# Designing a minibinder against nuclear transport factor 2

Target, nuclear transport factor 2: MADKWLTTDEIEDNARSFIKHYYQVFDNDRPAVYKFYRDNSMMLWDTTPCHGATSIAEKLTSLPLPKVLHHIQGFDAMPSNDEGGVLVLVKGVLLRGETEPAMKFVQSFQLLPDGDGYFIFNDIFRMH

Starting binder, 77 residues: SDEEVLAAIEEALEEIKEIMDELNKIRAEIKRLLRKYPGDPEISAKLEKALRGVAKALSGFRQRDWTLKQEQRRLQQ

The predicted pose of the binder on its target:
Amino acid sequence: MADKWLTTDEIEDNARSFIKHYYQVFDNDRPAVYKFYRDNSMMLWDTTPCHGATSIAEKLTSLPLPKVLHHIQGFDAMPSNDEGGVLVLVKGVLLRGETEPAMKFVQSFQLLPDGDGYFIFNDIFRMH
Amino acid sequence: SDEEVLAAIEEALEEIKEIMDELNKIRAEIKRLLRKYPGDPEISAKLEKALRGVAKALSGFRQRDWTLKQEQRRLQQ
């Protein structure tokens, strides 16, 4: 993403691209997902808190979800702060293989500018 | 009428986009100048103040753009 402040339509286009990239990496190269996070990032996975990219990476690689596919049903994106941040809410289903039921999920990201792109500052994930 | 309100919203969204385009250009130039003159404390202080002012303006326009976009969508339901 360019280092500029975006209109709503541009924010939504960028959020769509971020979502596609994040879940493609999560589903196909899970160890690389930590690269979206920084030392000051925080994640709440269901009810488990993690702080920093190392703790987040350990949590995500330890999940009992060896093969998954995130099927995105929709998202919202909006400005989150006065510093160019973006809040993203994703809704979808998690597919875990033929013999496991699909699980509905919601996930929120607060994205903050970092160079020409964004990093995940806050992340909340819930299955329901 | 809803049609008159929608026309006003579209005009405002286009105007906001133009303003934000100009503010983004100004912001980029200020950042370029900060990189060009890094050792002058007086120049850097003035540029950083200008940068904060532009960021505040961009934040306000970005929030108004979002609000108008949601109003547009609600009226088009």

Two binder helices meet the target's N-terminal stretch from D3 to E12, along with target M78, P79 and the loop that follows them. Binder M20, R27, A55, L58, S59 and R62 surround target W5, while binder D65, W66, K69 and R73 lie along the target helix that begins at T8. All structures and binding outcomes here are computer predictions, with no laboratory measurement behind them.

Each mutant is built on, and compared with, the best design so far, called the baseline. Mutations always refer to the binder.

## 1. L58->E

L58, in the second helix, rests against target W5. Glutamate here is predicted to weaken binding, and the baseline stays. No reliable pose emerges, perhaps because a charge is poorly suited to lying against an indole ring.

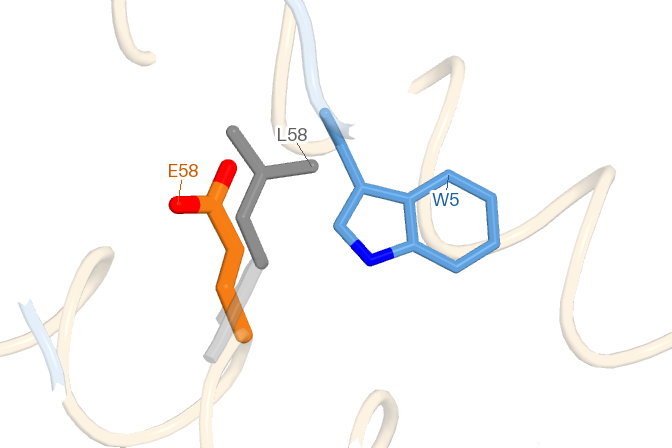
L58->E beside target W5, with the old side chain in gray, the new one in orange and target residues in blue. Throughout, dashed lines are the polar contacts of just the one model drawn; only those that persist from model to model count as bonds in the text.

## 2. M20->Q and L58->F

M20, in the first helix, contacts target W5 and L6, and L58 contacts W5. Predicted affinity is about the same, so the baseline stands.

The binder shifts: F58 reaches both target residues, while Q20 only grazes target T7. Binder L51 and V54 now meet W5, but links to target D3 and D82 break. Gains and losses may cancel.

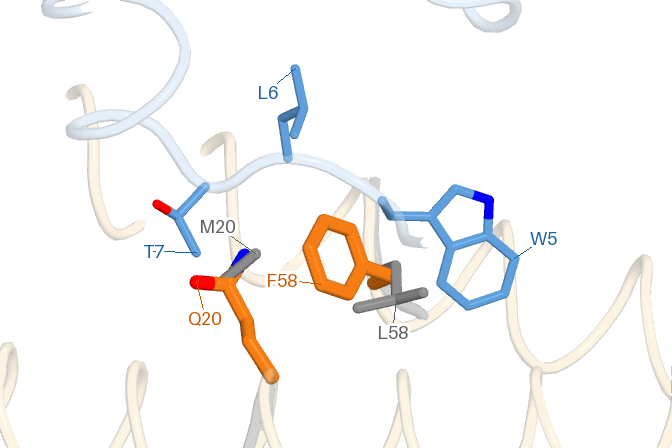
L58->F and M20->Q near target W5, L6 and T7, with the old binder overlaid on the new pose.

## 3. M20->L and L58->D

The same two neighbors of target W5 change, one staying hydrophobic and one turning acidic. The modelled interface deteriorates, and neither mutation is kept. The binder's placement becomes uncertain. A carboxylate at 58 is again a plausible cause, though M20->L may contribute.

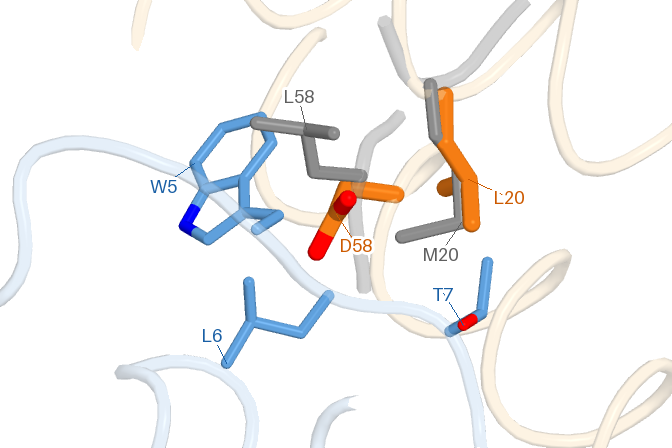
M20->L and L58->D near target W5, L6 and T7.

## 4. R62->Q

R62, in the second helix, touches target W5, I11, P79 and G84, and hydrogen-bonds to the backbone of N81, G84 and G85. Predicted affinity is much higher with glutamine, making this the new baseline.

Q62 keeps W5 and P79 and trades the old bonds for one to the backbone of target L6. A shorter, neutral side chain probably fits this partly hydrophobic spot better, while still offering a hydrogen bond.

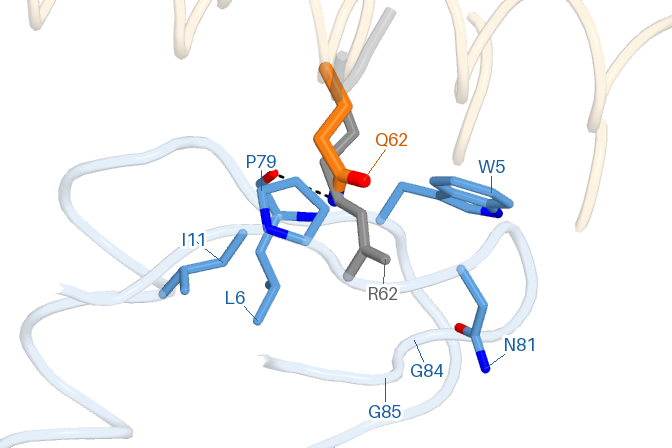
R62->Q among target W5, L6, I11, P79, N81, G84 and G85.

## 5. A55->N

A55, in the second helix, now makes only glancing contact with target W5. The modelled interaction gets stronger, and N55 joins the baseline. Asparagine both packs against W5 and hydrogen-bonds to it, apparently supplying reach and polarity that a methyl group lacks.

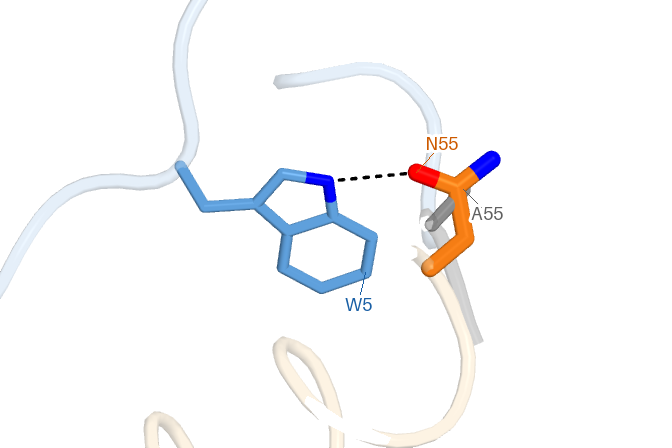
A55->N beside target W5.

## 6. L58->F

L58 still lies against target W5, and this time phenylalanine replaces it alone. The mutation is predicted to weaken binding greatly and is dropped.

F58 touches W5, but binder M20 loses its hold on that ring, despite small gains elsewhere. The extra bulk may crowd the tryptophan. In mutant 2, phenylalanine had different neighbors and a shifted pose.

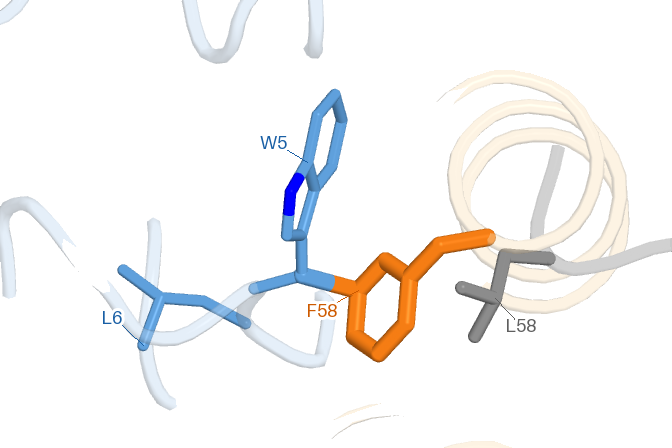
L58->F near target W5 and L6.

## 7. R27->A and R73->I

R27, in the first helix, touches target W5 and holds target D3 through a salt bridge and a backbone hydrogen bond. R73, in the second, pairs with target E12. The modelled interface deteriorates sharply, so both arginines stay.

The model finds no dependable pose. Removing charge pairs at both ends of the site could explain this, but the two effects cannot be separated.

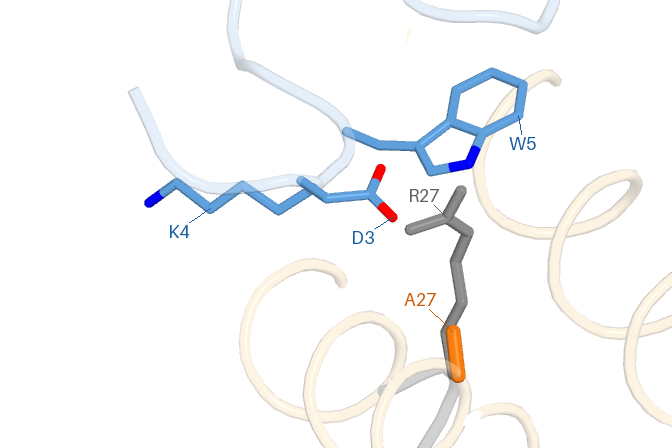
R27->A near target D3, K4 and W5, with the mutant overlaid on the earlier design's pose.

## 8. L58->A and D65->H

L58 contacts target W5. D65, further along the second helix, touches target T7 and hydrogen-bonds to T8, including its backbone. Together the mutations are predicted to strengthen binding, and both enter the baseline.

A58 still reaches W5, and H65 keeps the hydrogen bonds while adding packing on T8. Binder W66 gains a bond to the backbone of target A77, though the R27 contact with target W5 and the K69 bridge to target D9 disappear. Less bulk at 58 may let the helix settle, and histidine removes a negative charge near an acidic surface. Either could matter.

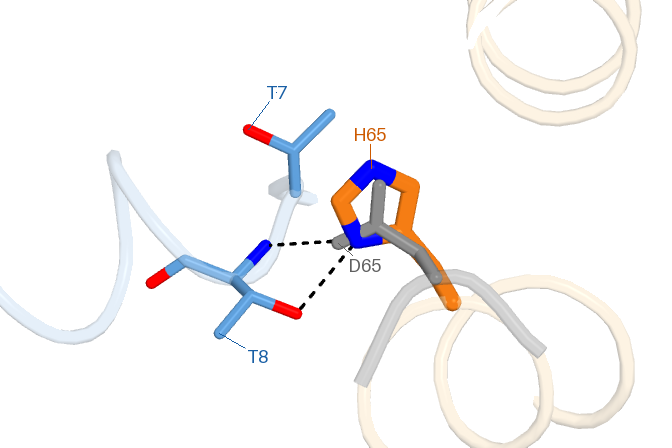
D65->H beside target T7 and T8.

## 9. A58->G

A58 presents just a methyl group to target W5. Without it, predicted affinity is lower, and alanine stays. G58 scarcely reaches the ring, binder N55 loses its bond to it, and binder M20 leaves target L6. Glycine probably leaves a gap and may also loosen the helix.

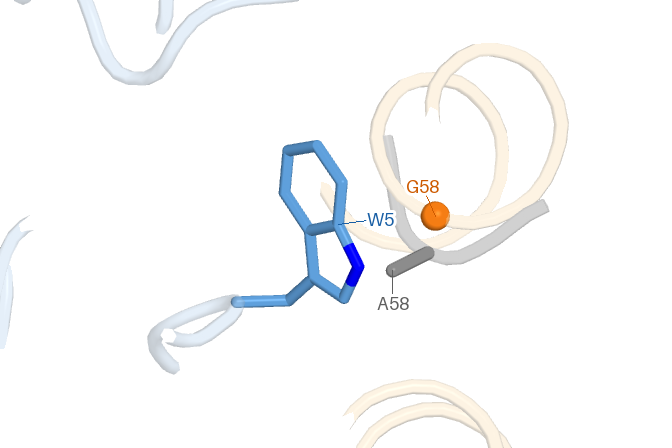
A58->G beside target W5.

## 10. P41->E

P41, in the second helix, has no lasting contact with the target. Predicted binding is essentially unchanged, as is the baseline. E41 also stays clear of the target, which likely explains the tolerance, although binder S59 loses its hydrogen bond to target D82.

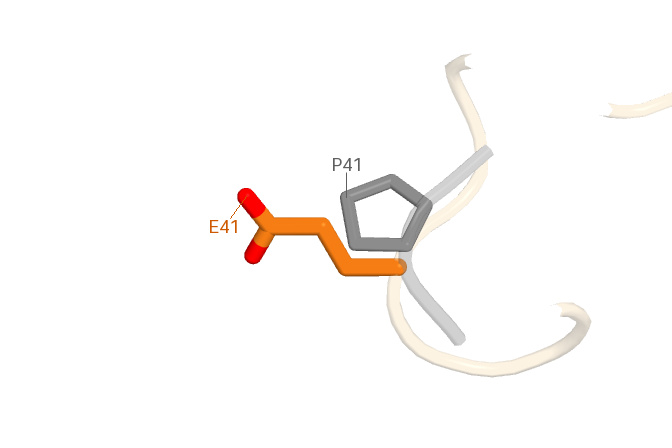
P41->E, with no target residue near enough to be drawn.

## 11. S59->A

S59, in the second helix, touches target W5 and D82 and hydrogen-bonds to the latter. The modelled interaction holds steady, and the baseline keeps serine. A59 preserves both packing contacts, suggesting that the hydroxyl's bond adds little.

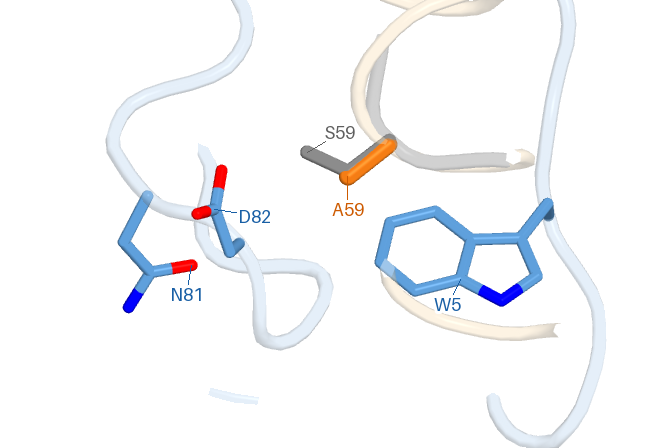
S59->A near target W5, N81 and D82.

## 12. V5->A and A58->L

Binder V5, in the first helix, lies away from the interface, while A58 contacts target W5. The modelled interaction gets weaker, and the pair is set aside.

L58 packs on W5, and the R27 and K69 contacts lost in mutant 8 return, evidently without compensating. This fits a preference for alanine at 58, though V5->A could affect the binder's own fold.

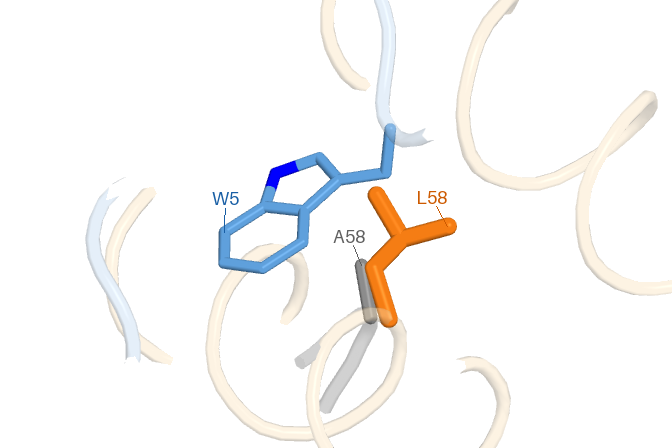
A58->L beside target W5.

## 13. Q62->F

Q62 contacts target W5, I11 and P79 and bonds to the backbone of target L6. Predicted affinity is far lower, so glutamine remains.

F62 touches more of the target, adding T7 and T8, and new salt bridges form elsewhere. However, the ring cannot make the L6 bond, and binder M20 and N55 lose packing on target L6 and W5 respectively. A precise polar fit seems to matter more than broad contact.

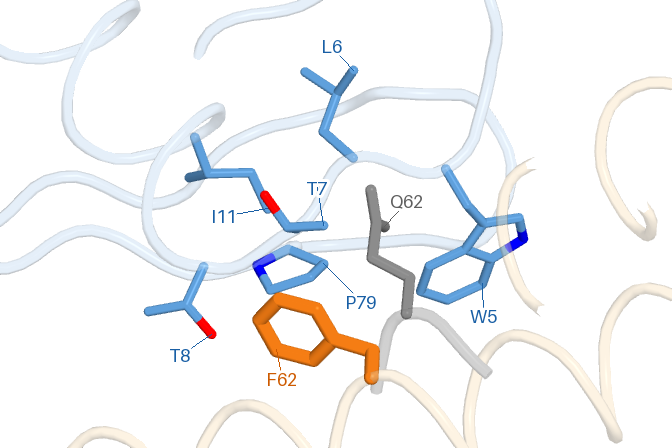
Q62->F among target W5, L6, T7, T8, I11 and P79.

## 14. P41->A and N55->A

P41 sits away from the target, whereas N55 packs against target W5 and hydrogen-bonds to it. The modelled interface deteriorates markedly, and the baseline is retained.

A55 touches W5 without the bond, and binder N24 and S59 lose their packing on it. Given mutants 5 and 10, losing asparagine is the likelier cause.

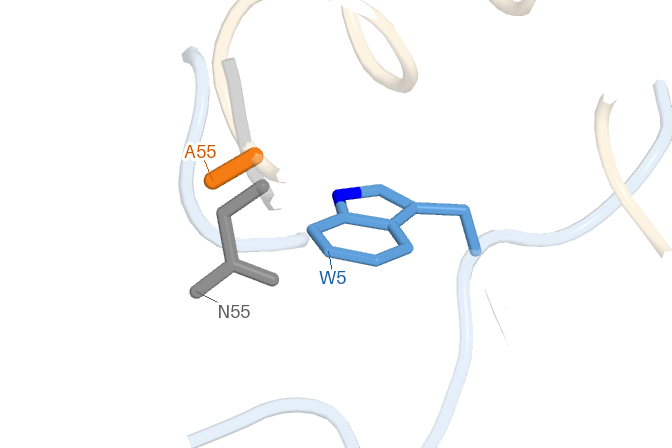
N55->A beside target W5.

## 15. E22->K and R27->L

Both positions are in the first helix. E22 has no stable target contact, and R27 by now only bonds to the backbone of target D3. The modelled interface improves, and this mutant becomes the baseline.

K22 makes no steady contact, L27 brushes target A2 through W5, and binder N55 gains packing on target M1. These contacts do not clearly explain the gain, and neither mutation can be credited alone.

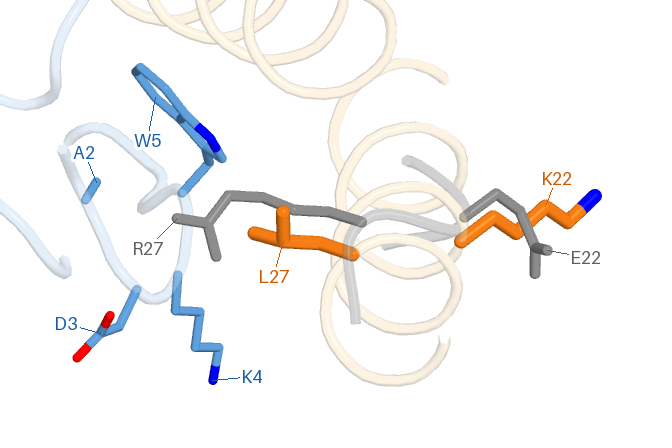
R27->L and E22->K, shown with target A2, D3, K4 and W5.

## 16. A58->T

A58 remains in contact with target W5. Threonine is predicted to weaken binding and is not adopted. T58 still packs on W5, so the contacts offer no explanation. Its branched, polar side chain may suit a tight helical position poorly.

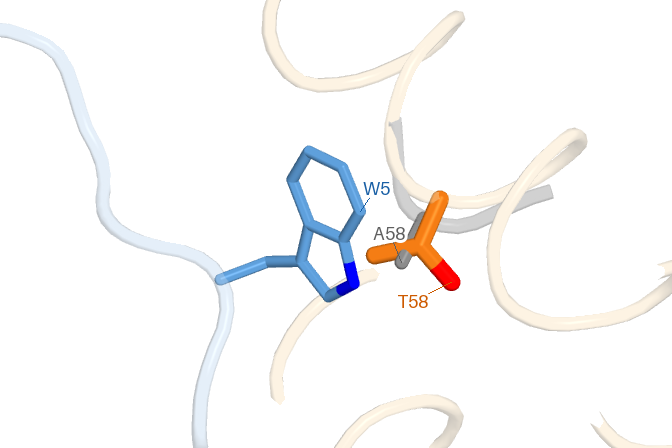
A58->T beside target W5.

## 17. L27->I and H65->I

L27 lightly touches target A2 through W5, while H65 packs on target T7 and T8 and hydrogen-bonds to T8. The modelled interaction gets much weaker, leaving the baseline in place.

I27 grazes only D3 and W5, and I65 hardly reaches T8. Losing the T8 bonds, which both aspartate and histidine made, is the likelier cause, although position 27 may share the blame.

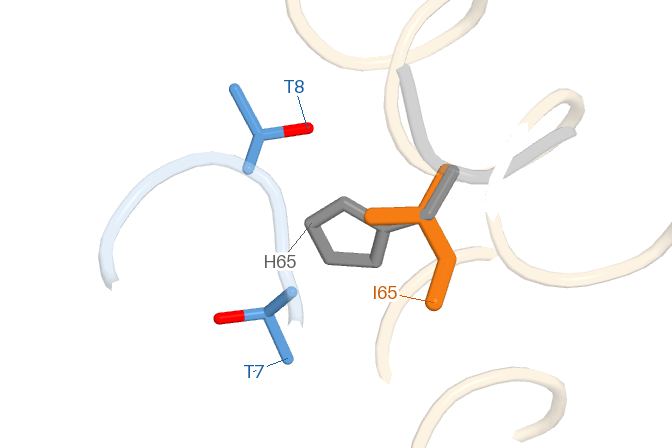
H65->I beside target T7 and T8.

## What the target wants

The best design is mutant 15, carrying E22->K, R27->L, A55->N, L58->A, R62->Q and D65->H. Its interface is confidently modelled, and its predicted binding is far stronger than that of the starting binder.

Final binder: SDEEVLAAIEEALEEIKEIMDKLNKILAEIKRLLRKYPGDPEISAKLEKALRGVNKAASGFQQRHWTLKQEQRRLQQ

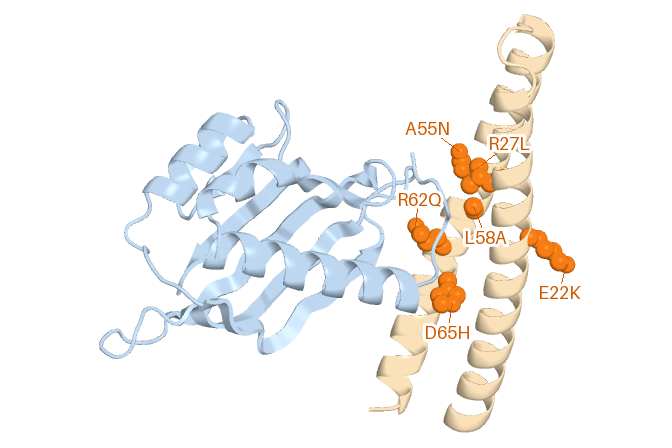
The final complex, with the target in pale blue, the binder in pale orange and side chains that differ from the start as orange spheres.

The predictions favor a close fit around target W5, formed by binder M20, N24, N55, A58, S59 and Q62. They prefer asparagine at 55 to bond with W5, alanine at 58 to touch it without crowding, and glutamine at 62 to reach the backbone of target L6. Position 59 accepts serine or alanine.

Around target T8, they favor a hydrogen-bonding side chain at 65, with histidine in the best design. Binder W66 covers target M78 and P79, and binder K31 and R73 pair with target D3 and with D9 and E12 respectively, though none of these three was tested alone.

The predictions argue against acids, glycine, threonine or bulky side chains at 58, arginine or phenylalanine at 62, and alanine at 55. Isoleucine at 65 and removing both arginines at 27 and 73 also look unfavorable, on the evidence of double mutants.